Interviewer: What is the target, and where does the binder sit?

Designer: It is Mal d 1, the major apple allergen. A 94-residue helical minibinder covers a site made mostly of helices and loops. These effects come from predicted structures, and real binding may differ.

Interviewer: The target sequence is: MVVKTKQDQITVGVAVEALWKAMALDAVIVIPKIMSSIVRSIDVIEGDGGLGSVLLFNLATYSVESNRVQTEKIVELDESQYRYALQVVKGPALTLRNFSALTSFFQLRKMGEQETLVDMKVEYETEKEEANSGEIAMQPVTSYIQLLEKYLLES

The starting binder is: VDEEYNAQLEAEGMGGLKGKKPTPKIKEAFNKFAEKKIKYKESGSKEDYKEFFEAAKELGKVLLEEYDIKDVLKFMQNFLTSDELKELEEILKQ

The first trial swaps binder glutamate 12 to phenylalanine and lysine 61 to arginine. What happens?

Designer: Glu12, in helix 1, rests against target Ile38; Lys61 has no steady target contact. Predicted affinity increases, making this the parent sequence for further swaps. Phe12 reaches target Met35, Ile38, Leu59 and Pro92, a hydrophobic patch that probably suits a ring better than a charge. Arg61 stays off the interface.

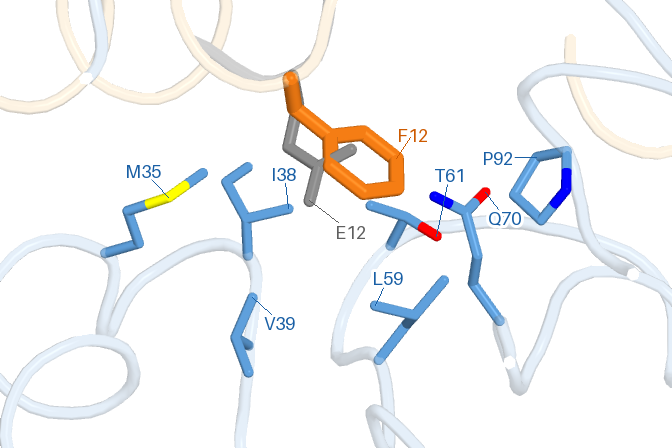
Glutamate 12 to phenylalanine, old side chain gray and new orange, with target residues including Met35, Ile38 and Leu59 in blue. These views use one predicted model apiece and draw its polar contacts as dashes; the text counts only contacts that most of the models share.

Interviewer: What about glutamate 10 to histidine and proline 22 to valine?

Designer: Glu10 grazes target Gln139, Pro140 and Ser143, while loop residue Pro22 meets target Tyr62. Predicted binding is weaker. His10 hydrogen-bonds to Gln139, but binder positions 22, 30 and 31 lose Tyr62, which may outweigh that gain.

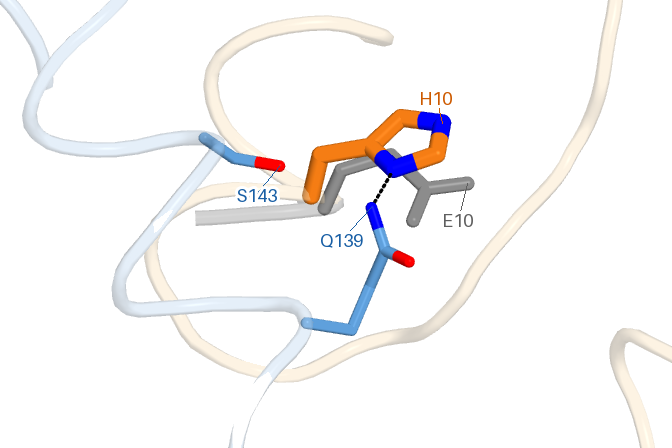
Glutamate 10 to histidine, with target Gln139 and Ser143.

Interviewer: And lysine 27 to asparagine, isoleucine 38 to alanine and serine 82 to threonine?

Designer: In helix 2, Lys27 touches target Tyr62 and Ile38 touches target Leu96. Ser82, in helix 5, hydrogen-bonds to target Glu130. Predicted affinity is about unchanged, so the parent sequence stays. Thr82 keeps those bonds, while Asn27 and Ala38 give up packing, perhaps offset by new contacts elsewhere.

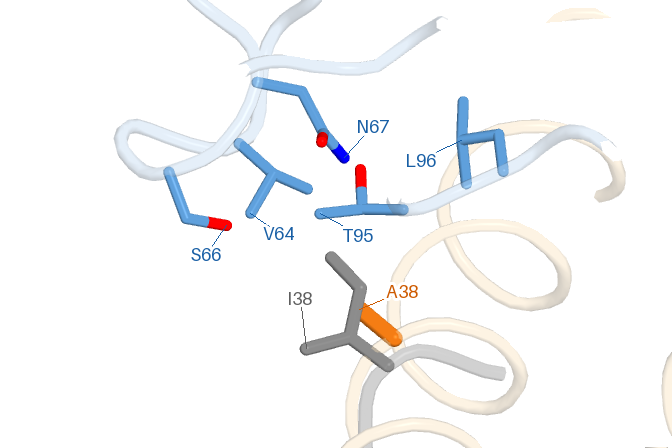
Isoleucine 38 to alanine, with target Thr95 and Leu96.

Interviewer: How do glutamate 10 to phenylalanine and serine 82 to asparagine fare?

Designer: Glu10 skims the target helix around Pro140, and Ser82 holds target Glu130. Predicted affinity decreases. Phe10 finds little to touch, and although Asn82 bonds to target Asn132, the binder shifts and its Gln8 loses the backbone of target Ser36 and Ser37. Either swap could be responsible.

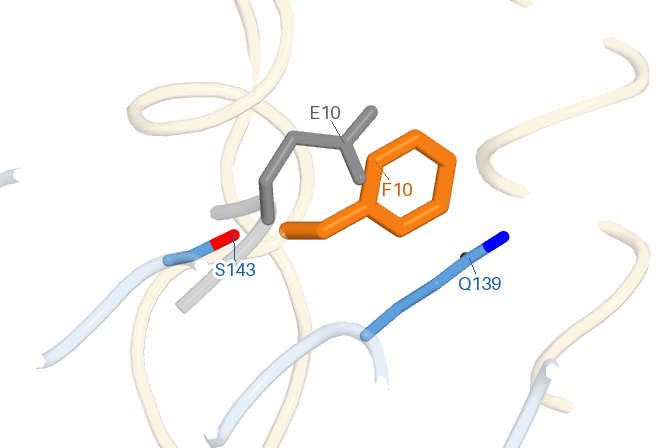
Glutamate 10 to phenylalanine, with target Gln139 and Ser143.

Interviewer: What of glutamine 8 to glutamate, phenylalanine 12 to methionine and phenylalanine 75 to tyrosine?

Designer: Gln8 bonds to target Ser36 and Ser37, Phe12 covers the hydrophobic patch, and Phe75 brushes target Tyr62. The set is predicted to destabilize the complex. Glu8 loses the Ser36 bond, Met12 misses target Pro92, and Tyr75 has no steady contact. Each loss may contribute.

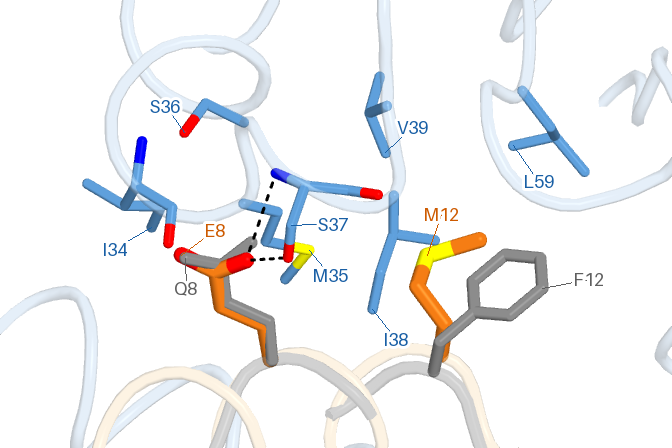
Glutamine 8 to glutamate and phenylalanine 12 to methionine, with target Met35, Ser36 and Ser37.

Interviewer: And asparagine 78 to serine with serine 82 to glutamate?

Designer: Asn78 lightly touches target Leu96, Arg97 and Asn98; Ser82 bonds to target Glu130. Predicted affinity is much lower. Ser78 remains marginal, while Glu82 keeps the backbone bond but puts its negative charge beside Glu130, so repulsion is a likely cause.

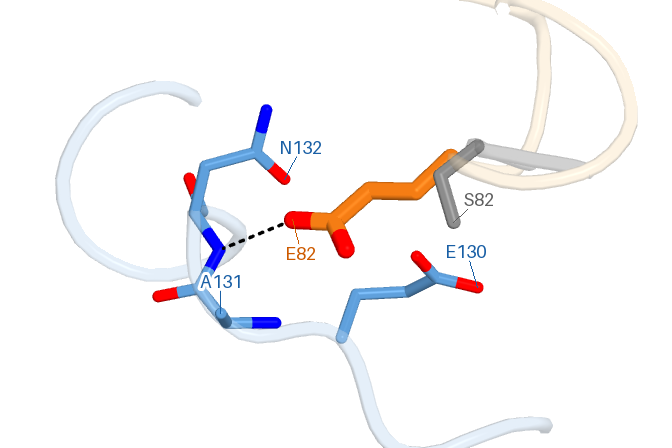
Serine 82 to glutamate, with target Glu130 and Ala131.

Interviewer: What comes of glutamate 10 to lysine and lysine 18 to glutamate?

Designer: Glu10 only just reaches the target, and loop residue Lys18 has no steady partner there. Predicted binding is stronger, and both swaps enter the parent sequence. Lys10 lies against target Gln139 and Ser143, while Glu18 stays clear. Lysine's long, flexible chain may fit this surface, though the swaps are not separated.

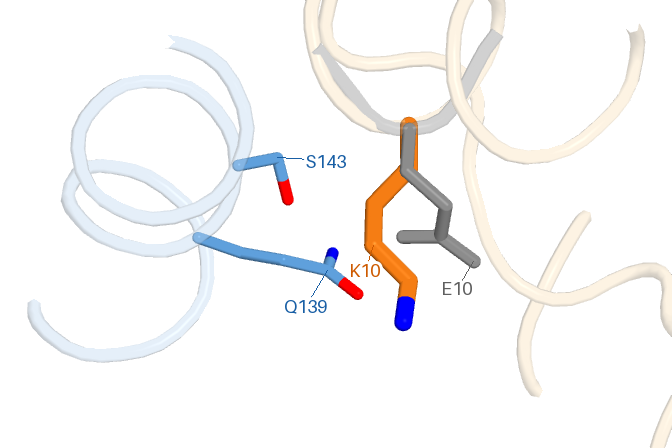
Glutamate 10 to lysine, with target Gln139 and Ser143.

Interviewer: How about alanine 7 to methionine, lysine 37 to leucine and isoleucine 38 to glutamine?

Designer: Ala7 grazes target Leu147. Lys37 and Ile38 rest on target Leu96, with Lys37 also bonding to its backbone and to target Asn98. Predicted affinity decreases sharply. Met7 gains packing and Gln38 bonds to target Ser66 and Asn67, but Leu37 cannot supply lysine's hydrogen bonds, plausibly a major cost.

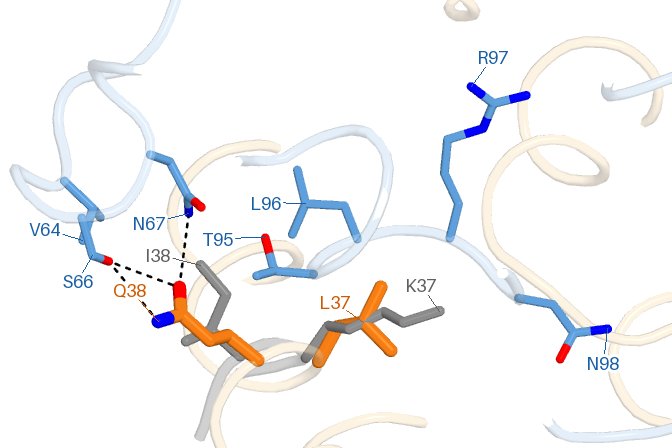
Isoleucine 38 to glutamine and lysine 37 to leucine, with target Asn67, Leu96 and Asn98.

Interviewer: And glutamine 8 to asparagine with lysine 41 to leucine?

Designer: Gln8 holds target Ser36 and Ser37; Lys41 bonds to the backbone of target Leu94 and touches Thr95. Predicted binding is far weaker, and the binder cannot be placed reliably. Shortening one side chain and removing the other's amine may loosen two anchors at once.

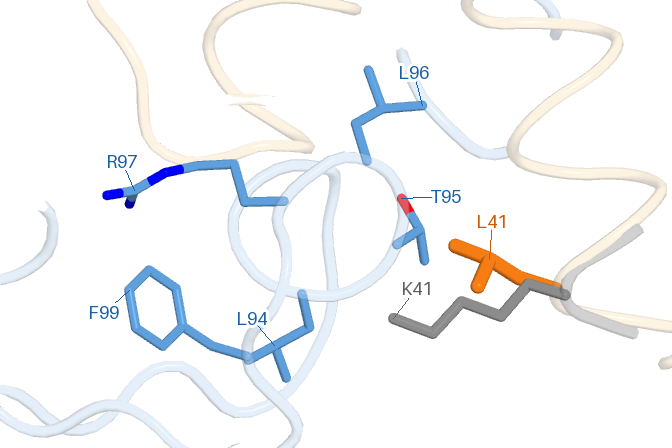
Lysine 41 to leucine, overlaid on the parent's pose, with target Leu94 and Thr95.

Interviewer: What about glutamate 4 to proline, asparagine 31 to aspartate and leucine 59 to asparagine?

Designer: Of these binder residues, only Asn31 touches the target, lightly, at Tyr62 and Ser63. The trio is predicted to stabilize the complex and joins the parent sequence. Asp31 settles against both and hydrogen-bonds to Ser63's backbone and side chain. Its carboxylate, a good acceptor, may explain the gain, although Pro4 and Asn59 could act indirectly.

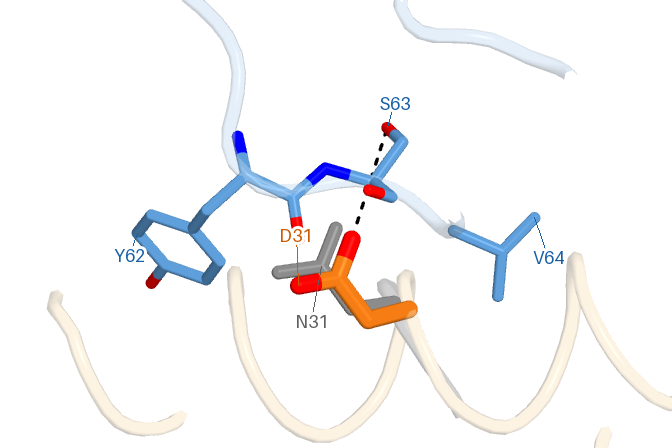
Asparagine 31 to aspartate, with target Tyr62 and Ser63.

Interviewer: How does the trial of alanine 34 to glutamine and isoleucine 38 to asparagine go?

Designer: Both original residues press on target Leu96, Ile38 also on Thr95. Predicted affinity is far lower, with no dependable arrangement to inspect. Since alanine is tolerated at 38 in an earlier combination, crowding at 34 or added polarity beside Leu96 seems likelier than lost bulk.

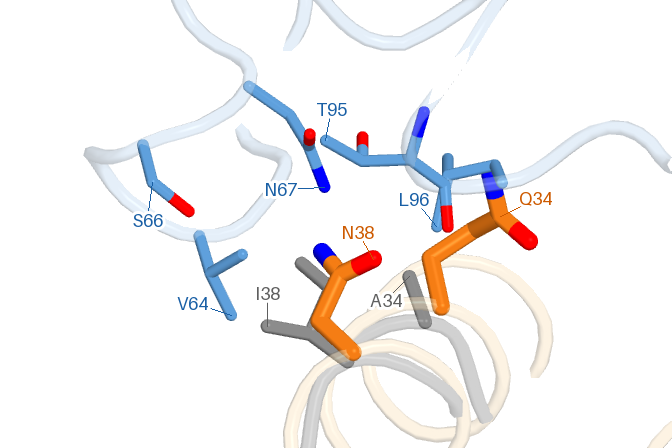
Isoleucine 38 to asparagine and alanine 34 to glutamine, overlaid on the parent's pose, with target Thr95 and Leu96.

Interviewer: And aspartate 31 to glutamine, alanine 34 to isoleucine and glutamine 77 to leucine?

Designer: Asp31 bonds to target Ser63, Ala34 meets target Leu96, and Gln77, in helix 4, bonds to target Asn132 and touches Ile136. Predicted binding is much weaker. Ile34 and Leu77 retain packing and Gln31 moves to target Val64, but the Ser63 and Asn132 bonds vanish. That loss or the bulk at 34 could be why.

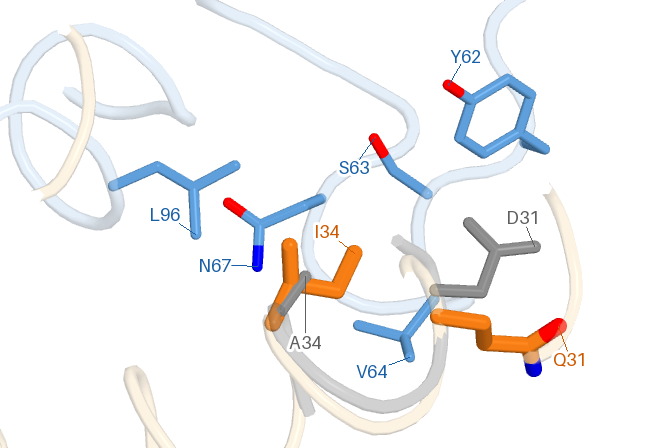
Aspartate 31 to glutamine and alanine 34 to isoleucine, with target Ser63, Val64 and Leu96.

Interviewer: What follows from alanine 11 to valine and glycine 13 to proline?

Designer: Ala11 nestles among target Met35, Ser143 and Tyr144, and Gly13's backbone bonds to target Arg97. The pair is predicted to destabilize the complex greatly. The binder shifts, Val11 loses Ser143 and Tyr144, and Pro13 loses the bond. A branched side chain and a constrained backbone may both fit poorly here.

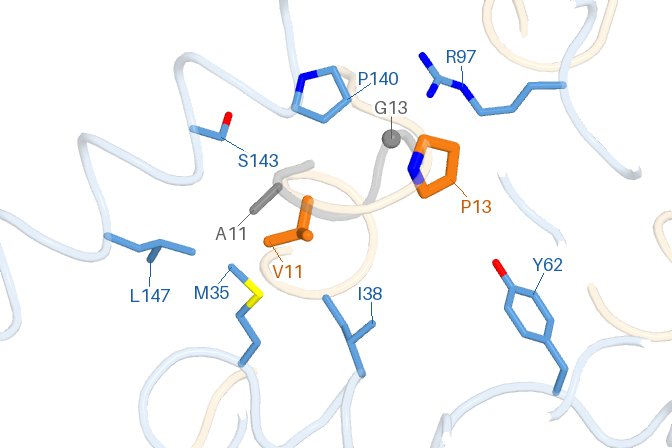
Alanine 11 to valine and glycine 13 to proline, with target Met35, Arg97 and Ser143.

Interviewer: And leucine 80 to asparagine with serine 82 to alanine?

Designer: Their backbones bond to target Asn98 and Glu130 respectively, and Ser82's hydroxyl also engages Glu130. Predicted affinity holds about level, and the parent sequence is kept. Both backbone bonds survive, suggesting the hydroxyl is dispensable, though a new salt bridge from binder Asp83 to target Lys128 may compensate.

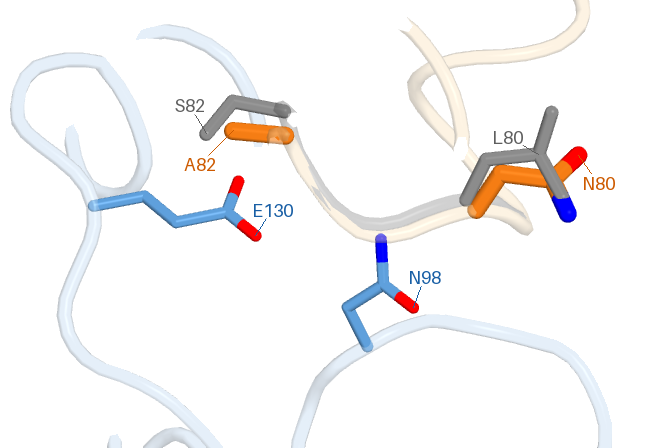
Serine 82 to alanine and leucine 80 to asparagine, with target Asn98 and Glu130.

Interviewer: What about glutamine 8 to tyrosine and alanine 11 to leucine?

Designer: Both original residues touch target Met35, with Gln8 bonding to Ser36 and Ser37. Predicted affinity decreases steeply. Tyr8 bonds instead to the backbone of target Ile34 and Met35, and Leu11 trades target Ser143 and Tyr144 for Pro140. Binder Phe12 and Gly13 also lose contacts, suggesting that bulk disrupts the fit.

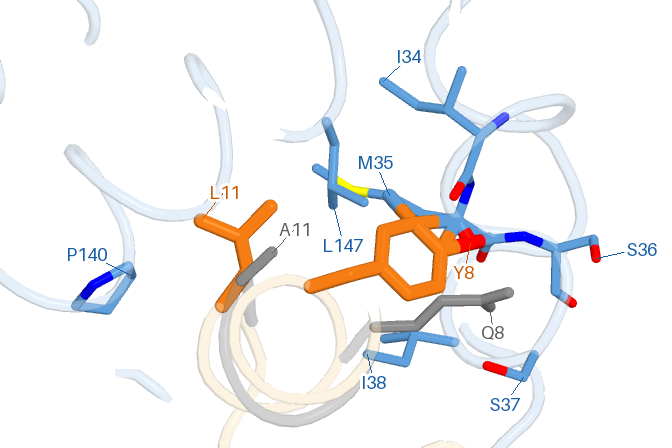
Glutamine 8 to tyrosine and alanine 11 to leucine, with target Ile34, Met35 and Pro140.

Interviewer: Which design comes out best?

Designer: The one carrying Pro4, Lys10, Phe12, Glu18, Asp31, Asn59 and Arg61. Its predicted affinity is far higher than the starting binder's, and its interface is modelled with confidence.

Its sequence is: VDEPYNAQLKAFGMGGLEGKKPTPKIKEAFDKFAEKKIKYKESGSKEDYKEFFEAAKENGRVLLEEYDIKDVLKFMQNFLTSDELKELEEILKQ

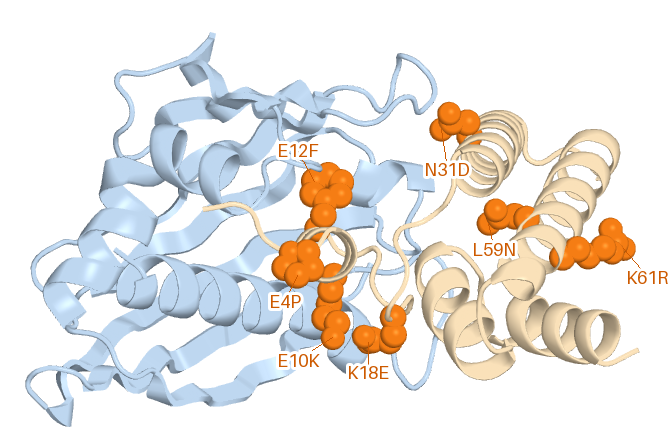
The final complex, target pale blue and binder pale orange, with side chains that differ from the start as orange spheres.

Interviewer: So what does this target want from a binder?

Designer: The swaps come in groups, so individual preferences are inferences. Along binder helix 1, the predictions favor glutamine at 8 for the target's Ser36 and Ser37, lysine at 10, a small residue at 11 and an aromatic ring at 12 for the hydrophobic patch, followed by glycine. In helix 2, they favor aspartate at 31 for target Ser63, alanine at 34 and a nonpolar residue at 38 near target Leu96, and lysines at 37 and 41 to hydrogen-bond to the target backbone. Binder Gln77 adds a polar contact, while 80 and 82 appear to work mainly through their backbones.

They disfavor bulk at binder positions 8, 11 and 34, hydrophobic replacements for the hydrogen-bonding residues at 37, 41 and 77, and a negative charge beside target Glu130.